The target was N-acetylmuramoyl-L-alanine amidase from Veillonellaceae.

Target sequence: MAIGSLAVLPSLVPTLVRAASNETIVSEPHIVPTNLKFTETLIPRKITNLIIVHHVGGTDRDVSAAEIHQWHLANGWAGIGYHFLIHKNGMIEQGRPLYAIGAHCYGYNQTSVGICSAGDFDISFPTKNQIDSASHLIAYLCQKYGLKPDSRTVLGHRDLNQTECPGQNYYSQLEALRKKTAYFL

Starting minibinder: VLTFGDDSDLFANAFEDKFLRYERELPVTGERVDALFDIGEKGDPNSPAVRAARAELEAVFREMLRLSR

A model of the two together, with the target as the first chain:
């Protein structure tokens, strides 16, 4: 019986002391609530095994989650398809609620979390604050979903679809991002 | 209005976002939808096959917009 998980009681135990008390090692980063209104009922995501990084692209401006939300609404989405948006100063805004299936990577939305960083990273570079916030957020999510941050679990959009997203200047840093994420864990 | 242009991933995600909700009310299967996207993304943009695939996807998307109202 595994104890770290209540499902394995009765042995609550053995890992009882360790696993059951294995509290969050990675604190939740500060996530700014956005209260965005979605035009359709969102569908719960049952399994999370991928974290996918994006840029906004097409503009290097520090756009907001609300602006992306309006863009996606205008193009037929229920609202913003990313779960998080990281501003150039590293501030993390809530996008689509984390419980929900996203709309950010065709064919992979049902099992992934989408993290977008503001900018066009074919032209500019992610800021240090964006990388710091991304690594912290990804570490928190890996802990939450039982993932190890590696090339199987933390991917760029271009790894899965035909796109330049998340831009070459961010994509070239992806392995460093995975390693930085691992330091939290 | 809806095209495959340089933002084909954007259309595909908007489509998938709606298809998950309306799939059972549509005469097209998810397998057919995947095949149509594959034709549209890999084929010659000027071929009749790609044009037909795009037209079918756009018609499905318009029906999903109608169902969402």
């Amino acid at each position: 019986m595994a104890i770290g998980s209540l499902a394995v009681l009765p042995s609550l135990v053995p890992t009882l002391v360790r696993a059951a008390s294995n509290e969050t090692i990675v604190s939740e980063p500060h996530i700014v609530p956005t209260n965005l209104k979605f035009t359709e009922t969102l569908i719960p995501r049952k399994i999370t095994n991928l974290i996918i990084v994006h840029h906004v692209g097409g503009t290097d401006r520090d756009v907001s989650a609300a602006e992306i939300h309006q863009w996606h609404l205008a193009n037929g989405w229920a609202g913003i398809g990313y779960h998080f948006l990281i501003h150039k100063n590293g501030m993390i805004e809530q996008g689509r609620p984390l419980y929900a299936i996203g709309a950010h990577c065709y064919g992979y939305n049902q099992t992934s979390v989408g993290i977008c960083s503001a900018g066009d990273f074919d032209i500019s570079f992610p800021t240090k604050n964006q990388i710091d916030s991304a690594s912290h957020l990804i570490a928190y999510l890996c802990q939450k979903y039982g993932l190890k941050p590696d090339s199987r679990t933390v991917l760029g959009h271009r790894d899965l679809n035909q796109t330049e997203c998340p831009g070459q200047n961010y994509y070239s840093q992806l392995e460093a991002l995975r390693k930085k994420t691992a330091y939290f864990l | 209005v809806l095209t495959f242009g340089d933002d084909s991933d954007l259309f595909a995600n908007a489509f998938e976002d709606k298809f998950l909700r309306y799939e059972r009310e549509l005469p097209v299967t998810g397998e057919r939808v995947d095949a149509l996207f594959d034709i549209g993304e890999k084929g010659d943009p000027n071929s009749p096959a790609v044009r037909a695939a795009r037209a079918e996807l756009e018609a499905v998307f318009r029906e999903m917009l109608r169902l969402s109202r």

All structures and outcomes below were computed by a model, and none was tested experimentally.

## Mutant 1

Four binder substitutions came together: E16K, L20E, V33H and F61L. Glu16 had rested against the target's Tyr106 and hydrogen-bonded to Asn109 and the Gly107 backbone, while Leu20 touched target Gln110. Val33 and Phe61 only grazed the target.

The set was expected to hurt badly, and the starting design remained the parent, the best so far. No reliable binding mode emerged. Reversing the charge at position 16 may have broken its hydrogen bonds, but no substitution could be singled out.

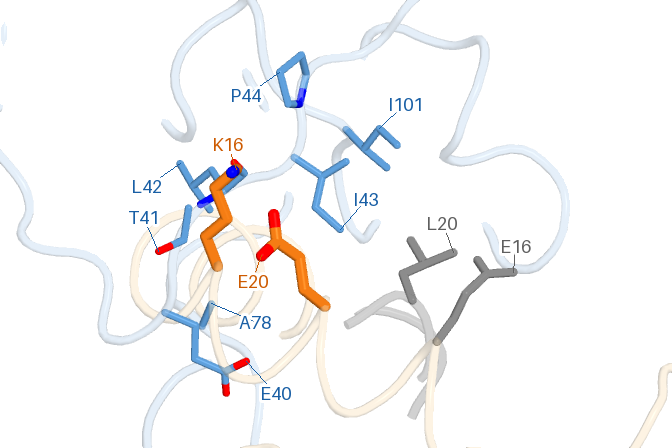
E16K and L20E overlaid on the parent's pose, with old side chains gray, new ones orange and target residues, including Glu40, Ile43 and Ile101, blue. In every panel, a dashed line is a polar contact in that particular model; a bond that most other predictions lack is treated as absent in the text.

## Mutant 2

L10E replaced a leucine in the binder's first helix that lay against the target's Trp77.

This was computed to be favorable, and the mutant became the parent. Glu10 still touched Trp77, and binder Leu2 gained contact with target Asn75. Glutamate's methylenes may have preserved the packing while its charged tip suited the solvent.

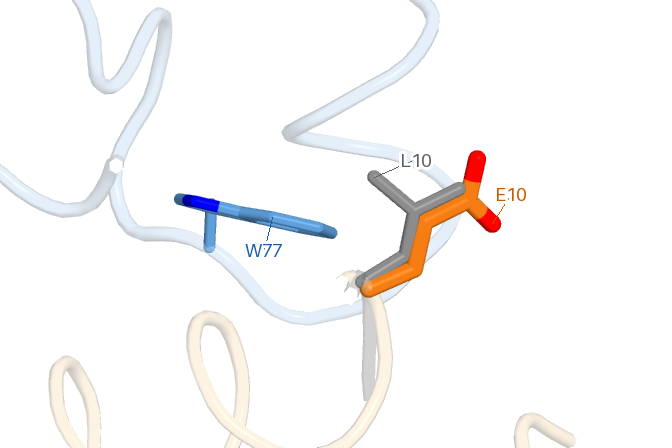
L10E beside target Trp77.

## Mutant 3

Binder Ala14, one helical turn along, also sat against target Trp77. A14R gave it a long, charged side chain.

The substitution was computed to be strongly unfavorable and was dropped. Arg14 touched Trp77 and Asn75 and hydrogen-bonded to the Asn75 backbone, but the binder shifted on the target, suggesting too little room for arginine.

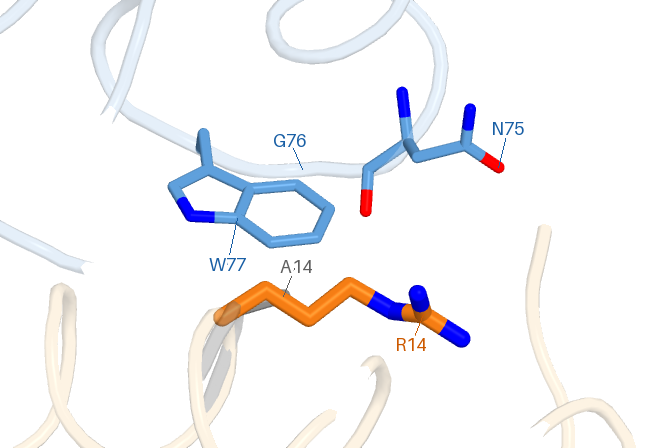
A14R with target Asn75, Gly76 and Trp77.

## Mutant 4

F37A removed a ring from the binder's second helix, where Phe37 had leaned on the target's Tyr106.

This was expected to hurt, so Phe37 stayed. Alanine scarcely reached the tyrosine, and the lost aromatic packing was the likely cost.

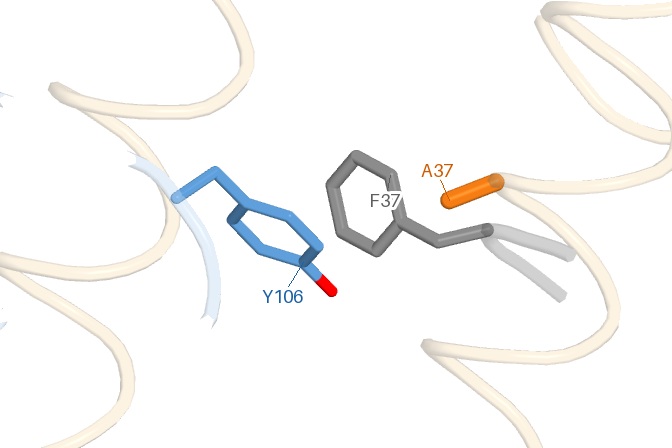
F37A next to target Tyr106.

## Mutant 5

S8P changed a serine near the start of the binder's first helix that had no lasting contact with the target.

The proline was expected to help and was carried forward. It made no lasting contact either, but the target's Glu40 gained packing from binder Lys18 and a hydrogen bond from binder Tyr22. Proline is often well suited to a helix's first turn and may have steadied this one.

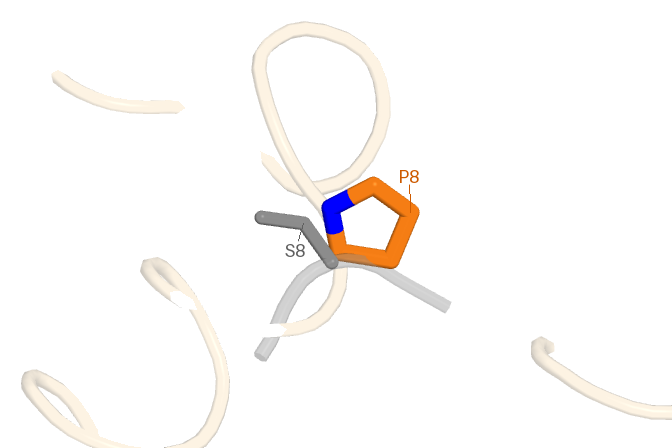
S8P, with no target residue close enough to draw.

## Mutant 6

Binder Asp9 hydrogen-bonded to the target's His157 and touched Thr163. D9Y exchanged it for an aromatic residue.

The result was computed to be very unfavorable, leaving the parent unchanged. Tyr9 lay against target Asn161 and Gln162 and bonded to the latter's backbone, while binder Leu2 lost Asn75. The new contacts apparently could not replace the short carboxylate's bond to His157.

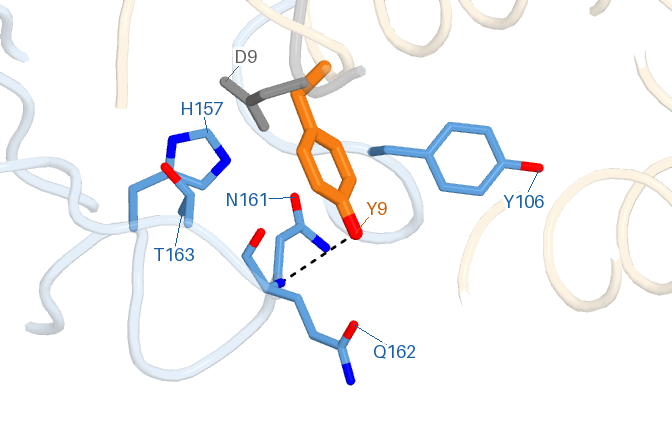
D9Y among target Tyr106, His157, Asn161, Gln162 and Thr163.

## Mutant 7

A12F enlarged a first-helix alanine that touched the target's Tyr106.

It was expected to hurt considerably and was not kept. Phe12 still met Tyr106. Binder Glu41 gained contact with target Gln162, while binder Lys18 stopped packing against Glu40. The ring may have been too bulky to let the helix sit as before.

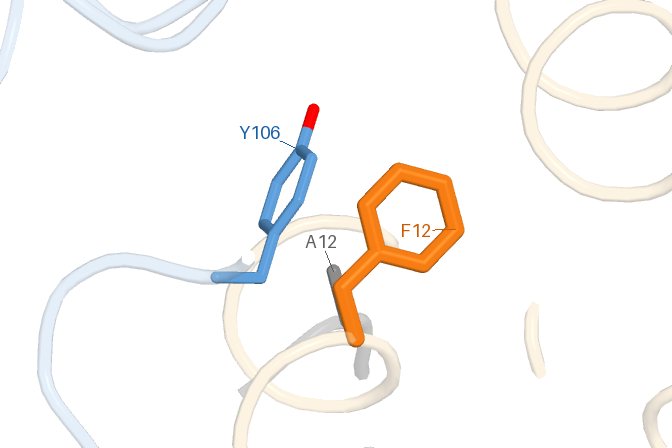
A12F beside target Tyr106.

## Mutant 8

D17S shortened and neutralized a well-connected binder residue. Asp17 had formed a salt bridge with the target's Arg96, hydrogen-bonded to the Ala78 backbone and touched Trp77 and Ala103.

Serine was computed to be highly unfavorable, and Asp17 was retained. Ser17 bonded to Arg96 and the Gly102 backbone, but the binder moved, breaking the links from its Asp9 to His157 and from its Arg21 to Glu40 and Thr41. The charged pair had probably anchored the helix.

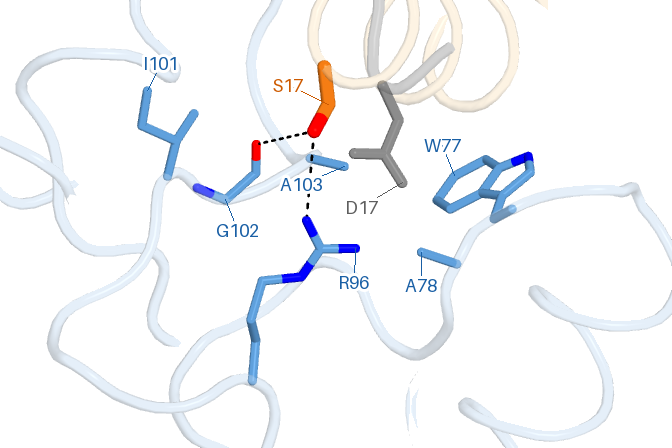
D17S with target Trp77, Ala78, Arg96, Gly102 and Ala103.

## Mutant 9

N13D, E16R, K18R and L20D all altered the binder's first helix. Asn13 had hydrogen-bonded to the target backbone at His104, Cys105 and Tyr106, and Glu16 to Gly107 and Asn109. Lys18 had paired with target Glu40 and bonded to the Gly76 backbone, and Leu20 had touched Gln110.

Together they were expected to hurt severely and were discarded. The model could not place the binder with confidence. Aspartate lacks asparagine's hydrogen-bond donor, which may have mattered, though its effect was not isolated.

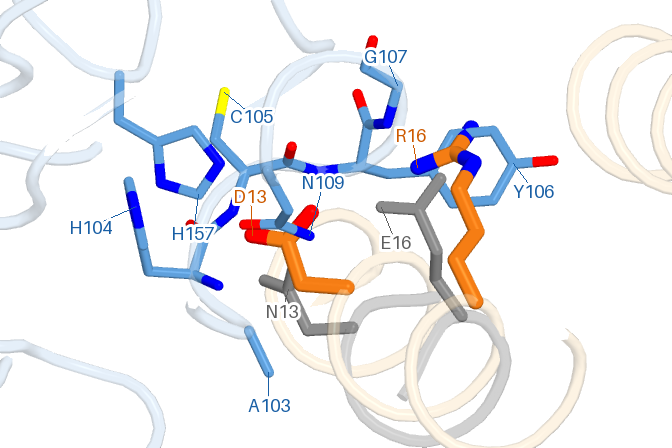
N13D and E16R overlaid on the parent's pose, near target Ala103 to Gly107, Asn109 and His157.

## Mutant 10

G30P replaced a glycine early in the binder's second helix, with no persistent target contact.

The change was computed to be favorable and joined the parent. Pro30 also stayed clear of the target, so contacts did not explain the gain. A stiffer backbone was one possible reason.

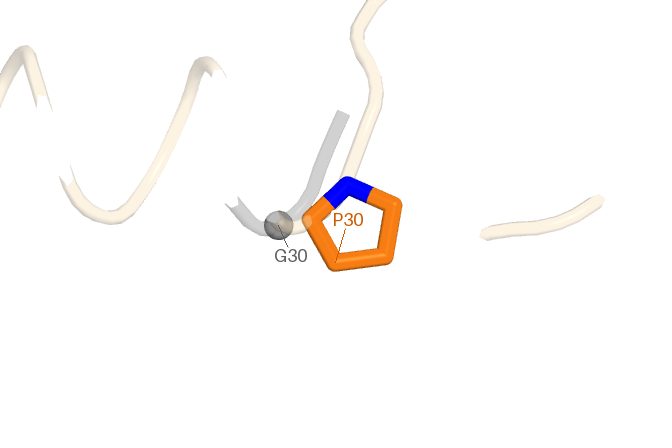
G30P, with no target residue near enough to show.

## Mutant 11

A14V put a branched side chain in place of the binder alanine facing target Trp77.

Valine was expected to hurt, and alanine stayed. Val14 touched Gly76 as well as Trp77, but binder Asn13 lost its contact with Cys105 and its hydrogen bond to Asn109. As with arginine, extra bulk here seemed to disturb the fit.

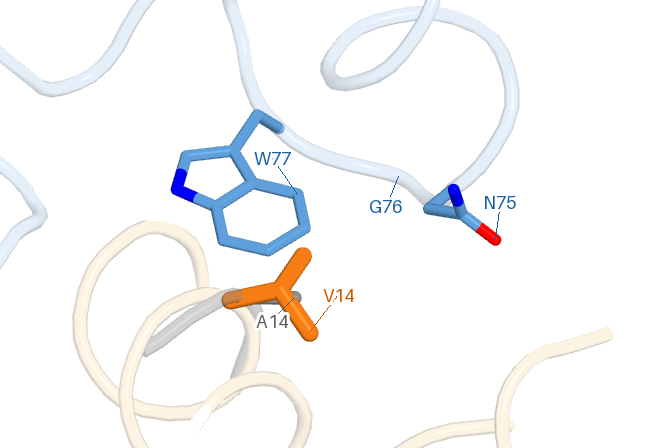
A14V with target Asn75, Gly76 and Trp77.

## Mutant 12

Leu2, in the binder's N-terminal loop, rested on the target's Asn75. L2Y made it aromatic.

This was computed to be unfavorable and was set aside. Tyr2 touched both Asn75 and Trp77, and the backbone of binder residues 1 and 2 formed new hydrogen bonds to the target. These added contacts left the setback unexplained.

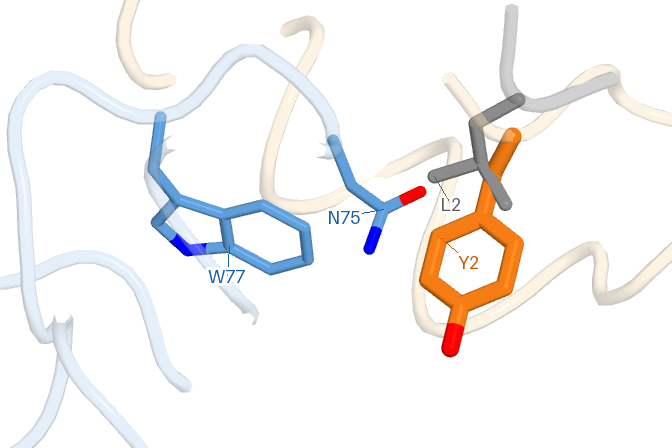
L2Y near target Asn75 and Trp77.

## Mutant 13

D9E, A12R, E16Y and L20T were combined in the binder's first helix. On the target, Asp9 had bonded to His157, Ala12 had touched Tyr106, Glu16 had bonded to Gly107 and Asn109, and Leu20 had met Ile101 and Gln110.

The combination was computed to be deeply unfavorable, and the parent stood. No dependable pose was found. Like mutants 1 and 9, it replaced both Glu16 and Leu20, hinting that one or both mattered, although other substitutions always accompanied them.

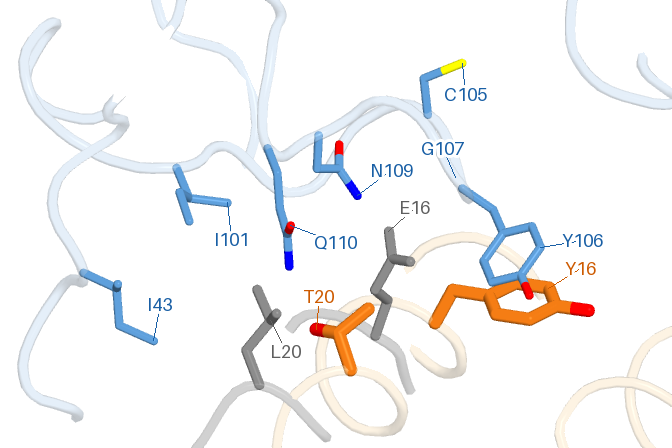
E16Y and L20T with target Ile43, Ile101, Tyr106, Gly107, Asn109 and Gln110.

## Mutant 14

L2N swapped the binder leucine lying on target Asn75 for a polar residue of similar size.

It was expected to hurt greatly, so Leu2 remained. Asn2 hardly reached Asn75, and binder Asp17 lost contact with Trp77, though small contacts appeared elsewhere. Taken with the tyrosine result, this suggested a preference for a medium-sized aliphatic side chain.

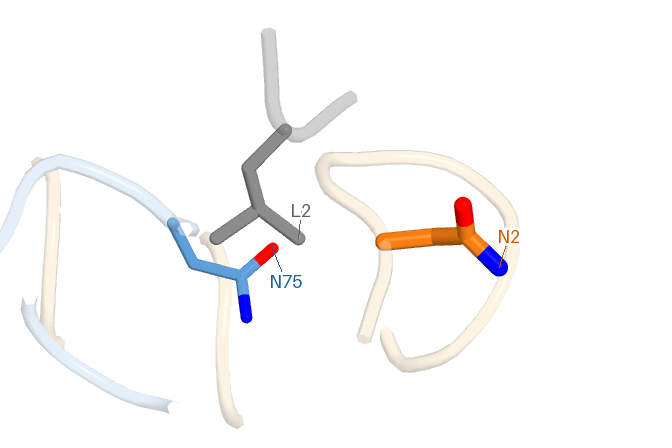
L2N near target Asn75, with the parent overlaid on the mutant's pose.

## Mutant 15

This mutant carried R21F, E23Q, A35E and V60L. Binder Arg21 had touched the target's Glu40 and hydrogen-bonded to the Thr41 backbone, close to the likewise positive Arg96. The other three positions had no regular target contact.

The set was expected to help, and all four substitutions were adopted. Phe21 lay against target Glu40, Leu42 and Ile43, while the other three still made no regular contact. Binder Lys18 lost its Glu40 packing and Gly76 hydrogen bond, and Leu20 left Gln110. Trading charge repulsion for hydrophobic packing was a plausible benefit, but R21F was never tried alone.

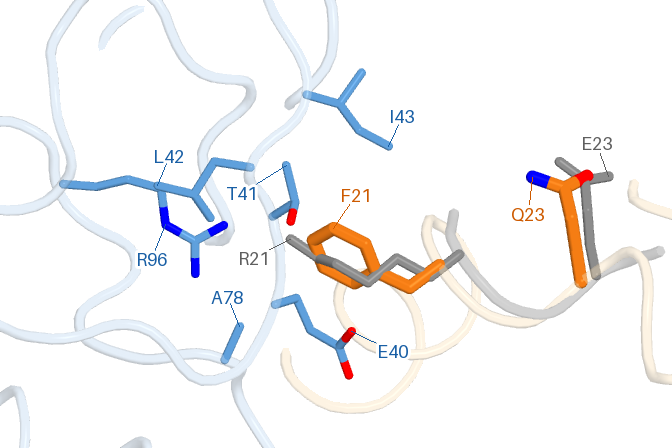
R21F and E23Q with target Glu40 to Ile43, Ala78 and Arg96.

## Mutant 16

S68N changed a serine at the end of the binder's third helix that just brushed target Glu40.

It was computed to be unfavorable and was not adopted. Asn68 only skimmed Thr39 and Glu40, contacts too faint to explain the result.

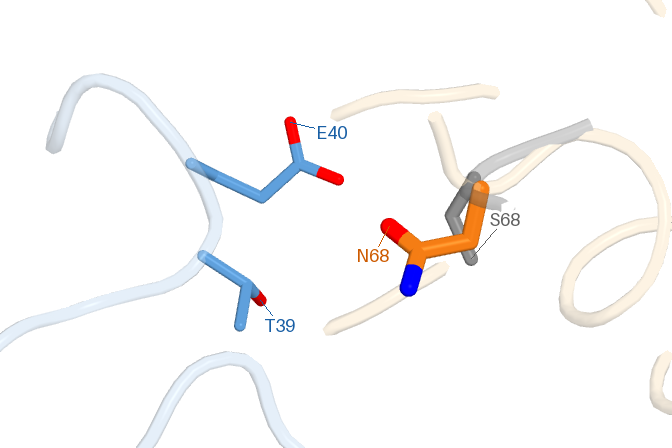
S68N near target Thr39 and Glu40.

## What the predictions favor

Mutant 15 was the best design overall, carrying S8P, L10E, R21F, E23Q, G30P, A35E and V60L. It was computed to be much more favorable than the starting design, with a confidently modelled interface.

Final sequence: VLTFGDDPDEFANAFEDKFLFYQRELPVTPERVDELFDIGEKGDPNSPAVRAARAELEALFREMLRLSR

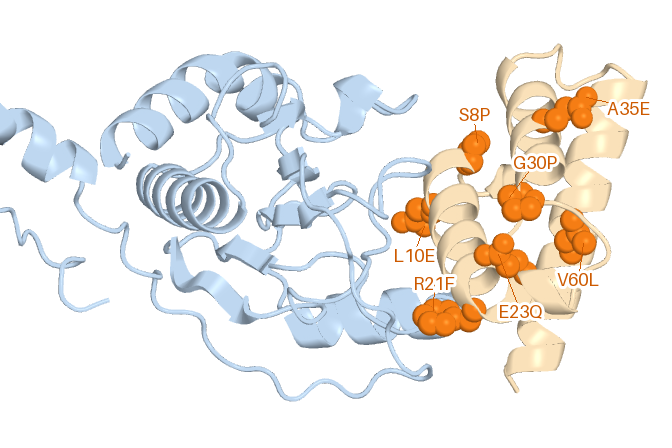
The final complex, with the target pale blue, the binder pale orange and side chains that differ from the start as orange spheres.

The predictions favored a first helix held to the target's loops by short polar side chains: Asp17 paired with target Arg96, and Asp9 bonded to His157. Binder Asn13 and Glu16 supplied hydrogen bonds along target His104 to Asn109, though neither was tested alone.

Around that core, the model preferred small alanines at binder positions 12 and 14, facing target Tyr106 and Trp77, along with Glu10 beside Trp77, Leu2 on Asn75 and an aromatic Phe37 on Tyr106. In the best design, binder Leu20 and Phe21 covered the hydrophobic patch of target Leu42, Ile43 and Ile101, while Lys18 and Tyr22 engaged Glu40. Prolines at binder positions 8 and 30 were expected to help without touching the target.

The predictions argued against adding bulk at positions 12 and 14, replacing Asp9 or Asp17, trimming Phe37, or replacing Glu16 and Leu20 amid several other substitutions. New contacts alone were a poor guide, since several mutants gained them and were still expected to hurt.